Student: A tryptophan sits amid small and acidic residues at this site on a probable molybdenum cofactor guanylyltransferase from Haloferax. What suits such a surface?

The target is: MTRVAGVVLAGGRSRRFGETDKALARLDGVPLVRRTAGRVMQATDELVLNCRRDQATALEDACADLDPTLALDIDPDTGPLGGIWTGLAATDAPLSAVVACDMPFVDPTLLEFLVAEADETGADVVVPRVEDGWFQTTQAVYRTASVSMAAEEVLDSGGGRILDAFESLDVRTVGAEVLDRFDPRTFENVNTQGELDAAEAEVRRRNTEMEWE

The starting nanobody is: DVQLVESGGGLVQPGGSLRLSCAASGFTFSIYAMGWFRQAPGKEREFIGAIGRFGKITYYAVSEKGRFTISRDNSKNTLYLQMNSLRPEDTAVYYCAAPRVFIRKRGKFLFAYWGQGTLVTVSS

Predicted structure:
């Protein structure tokens, strides 16, 4: 079976969520990053956390039970591509499932589907494309070595966009008809306190449903 | 082949200064963060600091208290460590490290490539 790394992106240059790093904000008592990583690990064989140096201890502690490997961004000015490249460089797994830490409802069965598509087709990238045409580049499966090399070339030329790396890669998209089979909240980001409160309510609702059955 | 070759070590008196160099080859140096580590006799390898690919963002271990400065020259594929106000406890083999990313697991740094090291001895 093809080994798959889970790469959770936690090191973006975003303002802190209140006085707390967004990745460490608690959703029903559990750090956001830990909820996301836990679901990613249901579909993967190892965990890589991409983060800034200043976050390293706190994120390692938050995900300690998952035995993460930390991939540290020293220079965050390389854009979103830099974080993806850093995470991919921290694993020897042939495939990597890359997920933003602020997606606590990520659907592990979608990740398994994307992995299967990558295995079956040999594609370098298997990426969801939602109704409005946006690529979900931070919930996708990447062929670790080839995407790492393509990202390196883009970064060396001064670029920072993952879509620029796609130009040299075999990219397969997964459209809305297929995506309708999976959790409708899988791509939901938590960026504000209001969204955190709503996500907490949803988590509690799902827990109540599981216990009742 | 990735190669990292440190130089500039030697014997120096307490309070003195020393500049270490790390010549890098076998990879695209200009897009990689780089780091310096040291290992004193009988001790575990210790993180000193790191520098981003553009040379503008640096991180230092708290224990250095501003005595060390990391810099790089991407046109020469060379990483530098300027050490000032040296003390006997700075005596160690100094290593540059990378090239890809700084990897940390269970509180320890793990790197794919290390140089052979250069010895710095601080004594009267």
């Amino acid at each position: 079976m093809t080994r798959v790394a889970g790469v959770v992106l936690a090191g973006g240059r975003s303002r802190r969520f209140g006085e707390t790093d967004k990745a460490l904000a608690r959703l029903d008592g559990v750090p956001l990053v830990r909820r996301t990583a836990g679901r990613v690990m249901q579909a993967t064989d190892e965990l890589v956390l991409n983060c800034r140096r200043d976050q390293a201890t706190a994120l390692e502690d938050a995900c300690a039970d998952l035995d993460p490997t930390l991939a540290l961004d020293i220079d965050p000015d390389t854009g979103p591509l830099g974080g993806i490249w850093t995470g991919l460089a921290a694993t020897d797994a042939p495939l990597s499932a890359v997920v933003a830490c602020d997606m606590p409802f990520v659907d592990p069965t979608l990740l398994e589907f994307l992995v299967a598509e990558a295995d079956e087709t040999g594609a370098d990238v298997v990426v969801p494309r939602v109704e409005d045409g946006w690529f979900q580049t931070t919930q996708a499966v990447y062929r670790t070595a080839s995407v790492s090399m393509a990202a390196e070339e883009v970064l060396d030329s001064g670029g920072g966009r993952i879509l620029d790396a796609f130009e040299s890669l075999d990219v397969r998209t997964v459209g809305a008809e297929v995506l309708d089979r999976f959790d409708p909240r899988t791509f939901e980001n938590v960026n504000t306190q209001g969204e955190l409160d709503a996500a907490e309510a949803e988590v509690r609702r799902r827990n109540t449903e599981m216990e009742w059955e | 082949d990735v190669q990292l070759v440190e130089s500039g070590g030697g014997l120096v008196q307490p309070g003195g200064s020393l500049r270490l160099s790390c010549a890098a080859s076998g990879f695209t140096f200009s897009i990689y963060a780089m780091g310096w580590f040291r290992q004193a006799p009988g001790k575990e390898r210790e993180f000193i600091g790191a520098i981003g690919r553009f040379g503008k963002i640096t991180y230092y271990a708290v224990s250095e208290k501003g005595r060390f400065t990391i810099s790089r020259d991407n046109s020469k594929n060379t990483l530098y460590l300027q050490m000032n106000s040296l003390r006997p406890e700075d005596t160690a083999v100094y290593y540059c490290a990378a090239p890809r990313v700084f990897i940390r697991k269970r509180g320890k740094f793990l790197f794919a490539y290390w140089g052979q090291g250069t010895l710095v001895t601080v004594s009267s």

Tutor: Every structure and outcome we discuss is computed, and none is measured. Numbering runs sequentially along each chain, without an antibody scheme.

Student: The first trial is Phe102→Gly/Arg106→Lys, in CDR3. Phe102 pairs backbones with target Leu72 and touches Ile74, while Arg106 contacts target Glu60 and Asp67. What happens?

Tutor: The variant is predicted to bind worse than the start, and its placement is uncertain. Glycine may cost both packing and backbone rigidity.

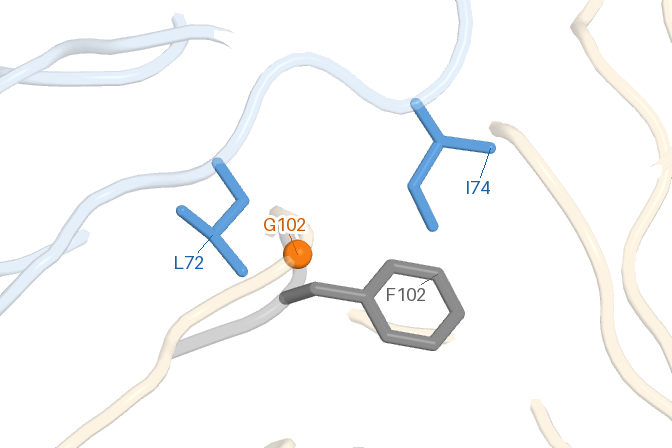
Phe102→Gly, with the old side chain gray, the new residue orange, and target Leu72 and Ile74 blue. Only one of the repeated predictions is pictured each time, with dashes for its possible hydrogen bonds; some don't hold up in repeat predictions, and the text doesn't count them.

Student: What about Ala33→Val/Ile57→Ser/Phe102→Leu? Ala33, like Phe102, touches target Ile74, and Ile57 rests on target Pro76.

Tutor: This ranks better and becomes the current lead. All three new residues touch Ile74, and Ser57 hydrogen-bonds to its backbone. Leu102 keeps the pairing with Leu72 and also packs against it. The fit around Ile74 may be snugger, though no mutation earns sole credit.

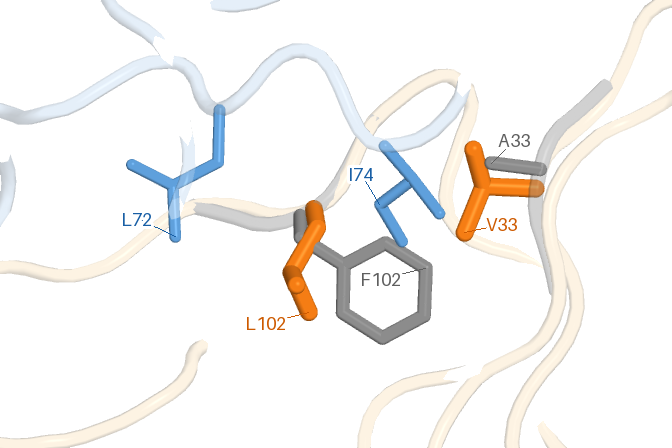
Phe102→Leu and Ala33→Val beside target Leu72 and Ile74.

Student: And Leu102→Phe/Ile103→Tyr? Leu102 lies against target Leu72 and Ile74, and Ile103 against Ala90.

Tutor: The predicted effect is negative. Phe102 keeps those contacts, but Tyr103 meets target Thr69 instead of Ala90, so losing a small hydrophobic contact may matter.

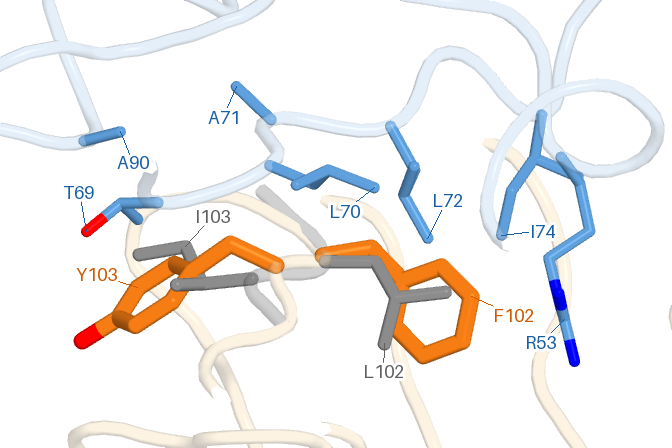
Leu102→Phe/Ile103→Tyr with target Thr69, Leu72, Ile74 and Ala90.

Student: How does Phe54→Arg/Tyr59→Gln/Val101→Leu fare? Phe54 touches target Asp75, Tyr59 the target's Arg53, and Val101 the helical patch of Trp85, Thr86, Ala89 and Ala90.

Tutor: It ranks far worse than the current lead. With no reliable model of the complex, the cause stays open.

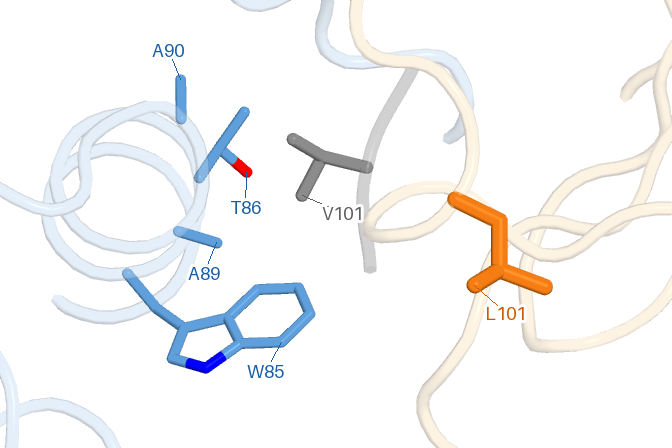
Val101→Leu, overlaid on the earlier pose, near target Trp85, Thr86, Ala89 and Ala90.

Student: Take Arg53→Tyr/Thr58→Gln/Val101→Trp. The binder's Arg53 backbone bonds to target Asp75, Thr58 grazes the target's Arg53, and Val101 covers that patch.

Tutor: Predicted binding is far worse, with no dependable placement. Tryptophan might crowd the helix, but losing an arginine beside an acidic surface could also hurt.

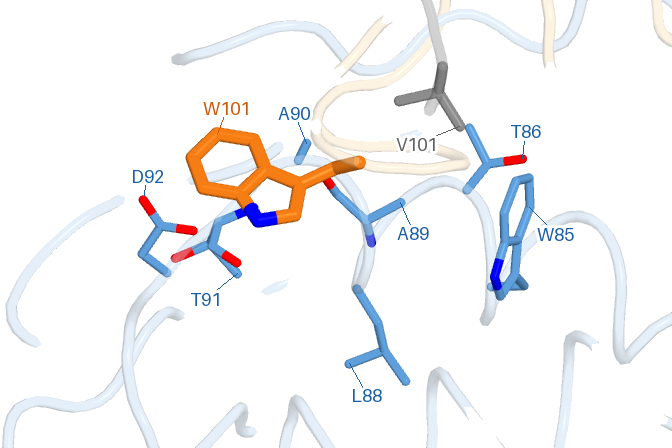
Val101→Trp, overlaid on the earlier pose, near target Trp85, Thr86, Ala89 and Ala90.

Student: In Ile31→Lys/Phe54→Ser, Ile31 starts against target Glu152 and Asp156, and Phe54 against Asp75. What follows?

Tutor: The pair is expected to help and joins the current lead. Lys31 forms a salt bridge with Asp156, Ser54 only brushes Asp75, and the binder's Arg53 gains a bridge to Asp75. Polar side chains plausibly suit these carboxylates better than greasy ones.

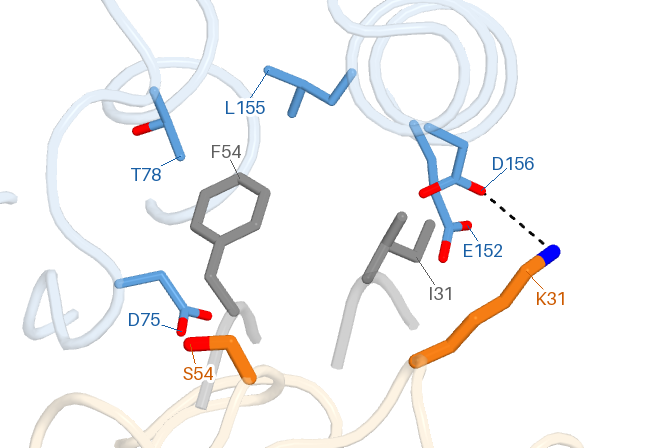
Ile31→Lys/Phe54→Ser with target Asp75, Glu152 and Asp156.

Student: What of Ser57→Trp/Arg104→Asp? Ser57 bonds to target Ile74. Arg104 bonds to target Thr57, bridges to Glu60 and pairs backbones with Leu70.

Tutor: That ranks far worse, and no trustworthy pose emerges. Tryptophan may be too bulky, or aspartate, a poor strand former, may disturb the pairing.

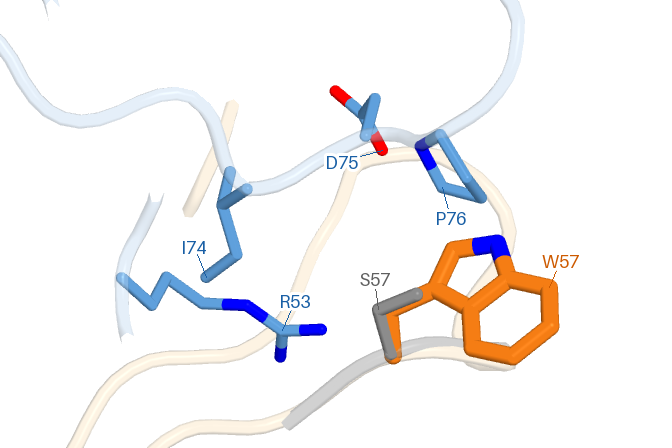
Ser57→Trp, overlaid on the earlier pose, near target Ile74, Asp75 and Pro76.

Student: And Pro99→Gly/Arg104→Glu? Pro99 has no persistent target contact, and Arg104 still holds Thr57, Glu60 and Leu70 on the target.

Tutor: It is predicted to bind far better and becomes the current lead. Glu104 keeps the backbone pairing and lies against Leu70, but sits near the like-charged Glu60, and Gly99 makes no lasting contact. The contacts don't explain the gain. Perhaps removing proline lets CDR3 settle differently.

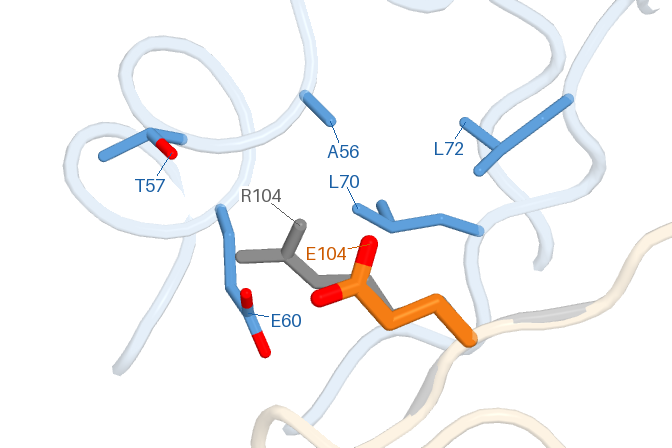
Arg104→Glu with target Thr57, Glu60 and Leu70.

Student: Next is Gly52→Lys/Arg106→Lys. Gly52 skims target Ile74 and Asp75. Arg106 bridges to target Asp67, and its backbone bonds to Glu60.

Tutor: The predicted effect is strongly negative, although Lys106 keeps both interactions and Lys52 bridges to Asp75. Ser57 loses its packing against Ile74, so a side chain at 52 may displace its neighbours.

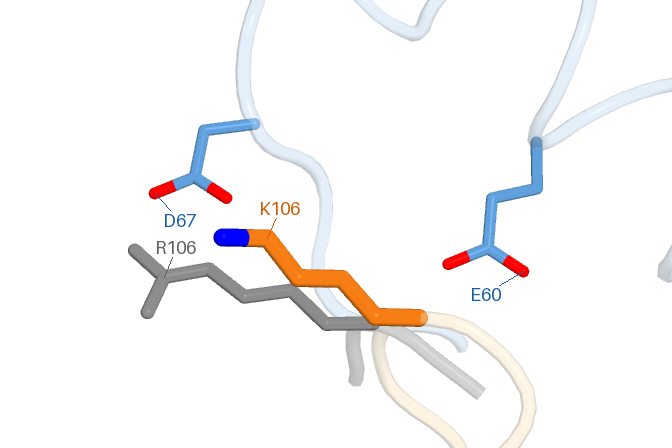
Arg106→Lys with target Glu60 and Asp67.

Student: How about Lys31→Asn/Ser57→Tyr/Glu104→Met? Lys31 now only grazes target Glu152 and Asp156, while Ser57 holds Ile74 and Glu104 holds Leu70.

Tutor: It ranks about the same, so the current lead stays. Asn31 brushes Glu152, Tyr57 shifts to target Asp75 and Pro76, and Met104 keeps Leu70 while adding target Ala56. New packing may offset the lost serine hydrogen bond.

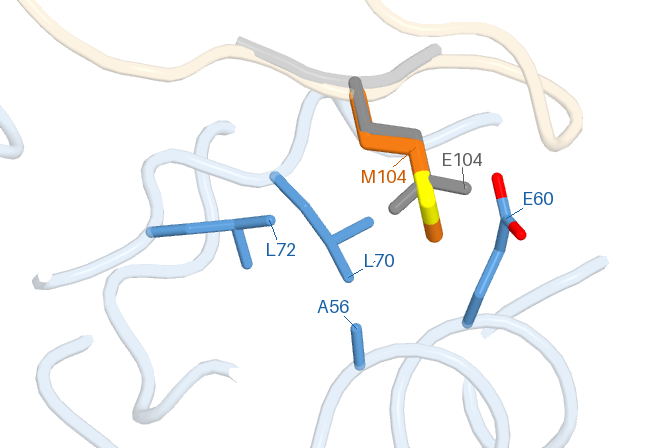
Glu104→Met with target Ala56, Glu60 and Leu70.

Student: And Gly52→Tyr/Glu104→Tyr, where glycine skims target Ile74 and Asp75, and glutamate lies on Leu70?

Tutor: These are expected to hurt. Tyr52 touches Ile74, and Tyr104 spreads over target Ala56, Glu60, Leu70 and Leu72, but the binder's Arg53 leaves target Trp85. Accommodating the rings may spoil the fit elsewhere.

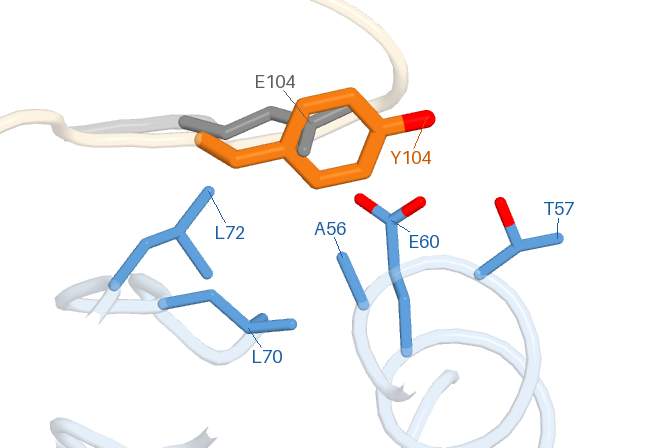
Glu104→Tyr with target Ala56, Glu60, Leu70 and Leu72.

Student: Consider Arg53→Gln/Ser54→Glu/Arg100→Phe. The binder's Arg53 rests on target Trp85 and bridges to Glu152 and Asp156. Arg100 also bridges to Glu152, and Ser54 brushes Asp75.

Tutor: Binding is predicted to be far worse, with no clear pose. Removing two positive charges and adding a negative one probably suits this acidic region poorly.

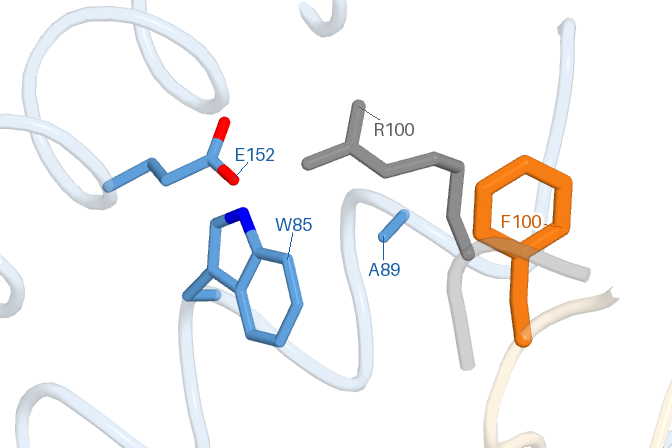
Arg100→Phe, overlaid on the earlier pose, near target Trp85, Ala89 and Glu152.

Student: What does Lys31→His/Tyr59→Gln/Ile103→His do? Lys31 grazes target Glu152 and Asp156, Tyr59 touches target Arg53, and Ile103 touches Ala90.

Tutor: It ranks far worse and cannot be placed reliably. Lost packing at 59 or 103 could be responsible, since both also change in earlier losing trials, though never alone.

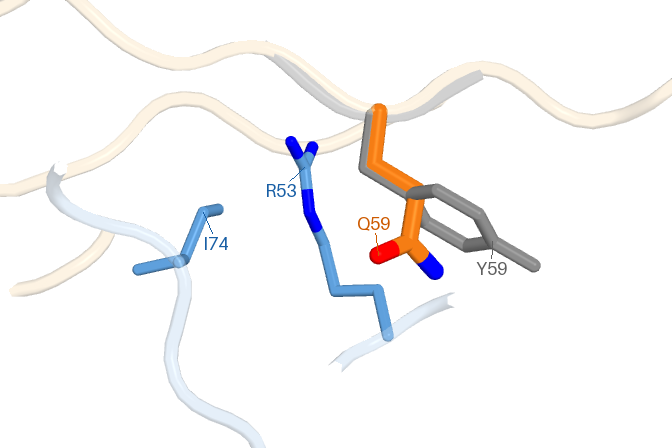
Tyr59→Gln, overlaid on the earlier pose, near target Arg53 and Ile74.

Student: Then Lys31→Tyr/Val101→Tyr/Lys105→Asn? Lys31 is near target Asp156, Val101 covers the Trp85 patch, and Lys105 bridges to target Asp67 and bonds to Thr69.

Tutor: This is expected to hurt greatly. Tyr31 bonds to the Asp156 backbone, Tyr101 misses Ala90, and Asn105 keeps Thr69 but trades Asp67 for target Pro68. The binder's Arg53 also loses its bridges, so weaker charge pairing is a plausible cause.

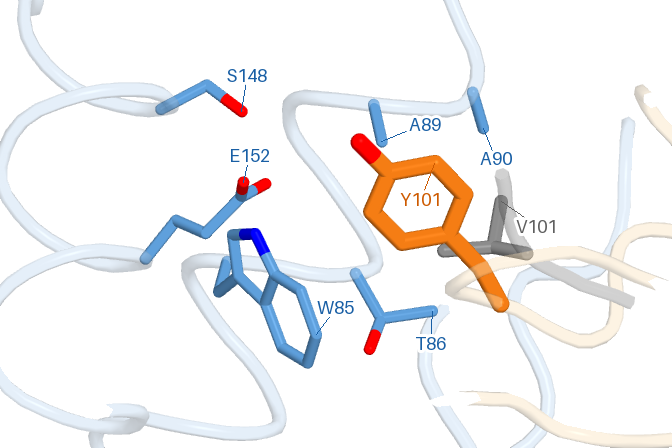
Val101→Tyr with target Trp85, Thr86, Ala89 and Ala90.

Student: And Thr58→Glu/Val101→Phe? The Thr58 backbone bonds to target Arg53, and Val101 sits on the same patch.

Tutor: Predicted binding is about unchanged, and the current lead stays. Glu58 keeps the backbone bond, and Phe101 covers the patch except for Ala90. The binder's Arg53 swaps Glu152 and Asp156 for Asp75, which may compensate. Bulk alone at 101 therefore seems not to explain the earlier losses.

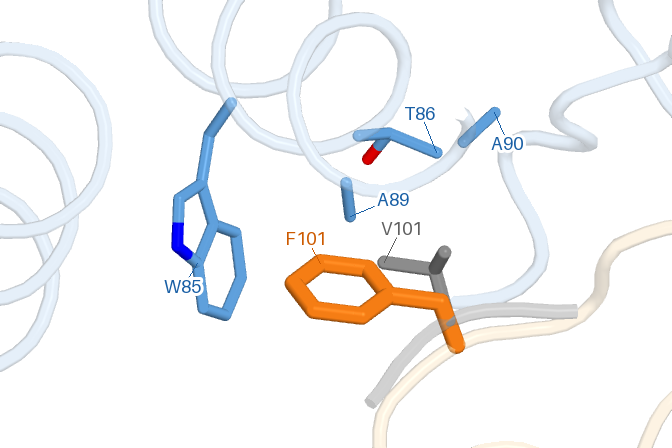
Val101→Phe with target Trp85, Thr86, Ala89 and Ala90.

Student: What about Gly52→Met/Arg100→Ile/Arg106→Ile? Gly52 skims target Ile74 and Asp75, and the arginines bridge to target Glu152 and Asp67, respectively.

Tutor: It ranks far worse, without a credible pose. Losing both salt bridges could explain that, as could crowding at 52.

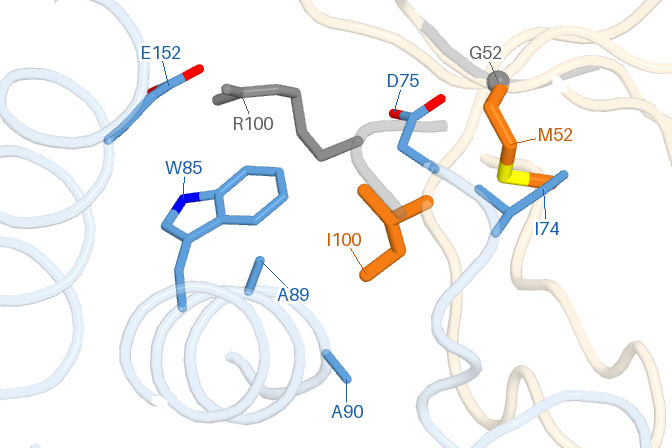
Arg100→Ile and Gly52→Met, overlaid on the earlier pose, near target Ile74, Asp75, Trp85 and Glu152.

Student: Which design ranks best overall?

Tutor: The one from the Pro99→Gly/Arg104→Glu trial, which also carries Ala33→Val/Ile57→Ser/Phe102→Leu and Ile31→Lys/Phe54→Ser. It is predicted to bind far better than the start, with a confidently modelled interface.

Its sequence is: DVQLVESGGGLVQPGGSLRLSCAASGFTFSKYVMGWFRQAPGKEREFIGAIGRSGKSTYYAVSEKGRFTISRDNSKNTLYLQMNSLRPEDTAVYYCAAGRVLIEKRGKFLFAYWGQGTLVTVSS

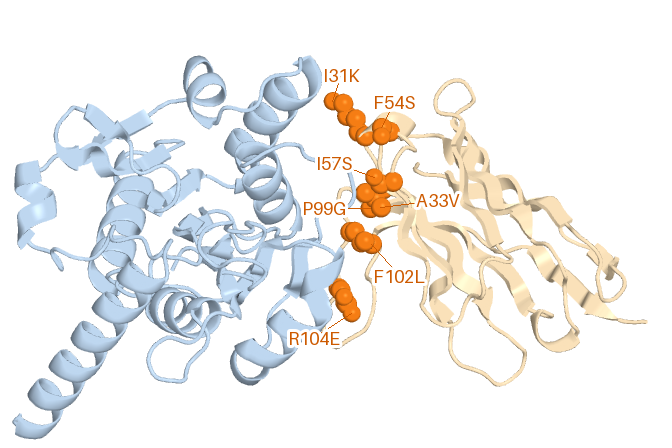
The final complex, with the target pale blue, the binder pale orange, and side chains that differ from the start as orange spheres.

Student: So what does this target want from a binder?

Tutor: The predictions favor a CDR3 whose backbone pairs with target Leu70 and Leu72 through positions 104 and 102. Position 104 needs no positive charge, and both glutamate and methionine appear acceptable. Aliphatic Val101, Leu102 and Ile103 cover the target's Trp85 patch and Leu72, while Val33 and Ser57 meet its Ile74, and Tyr59 its Arg53.

Around that core they favor positive side chains: binder Arg53 and Arg100 facing the Glu152 region, and Lys105 and Arg106 facing Asp67. They disfavor stripping those charges, placing large residues at 52, or replacing Tyr59 or Ile103 with more polar ones. Because the mutations come in groups, each preference remains an inference.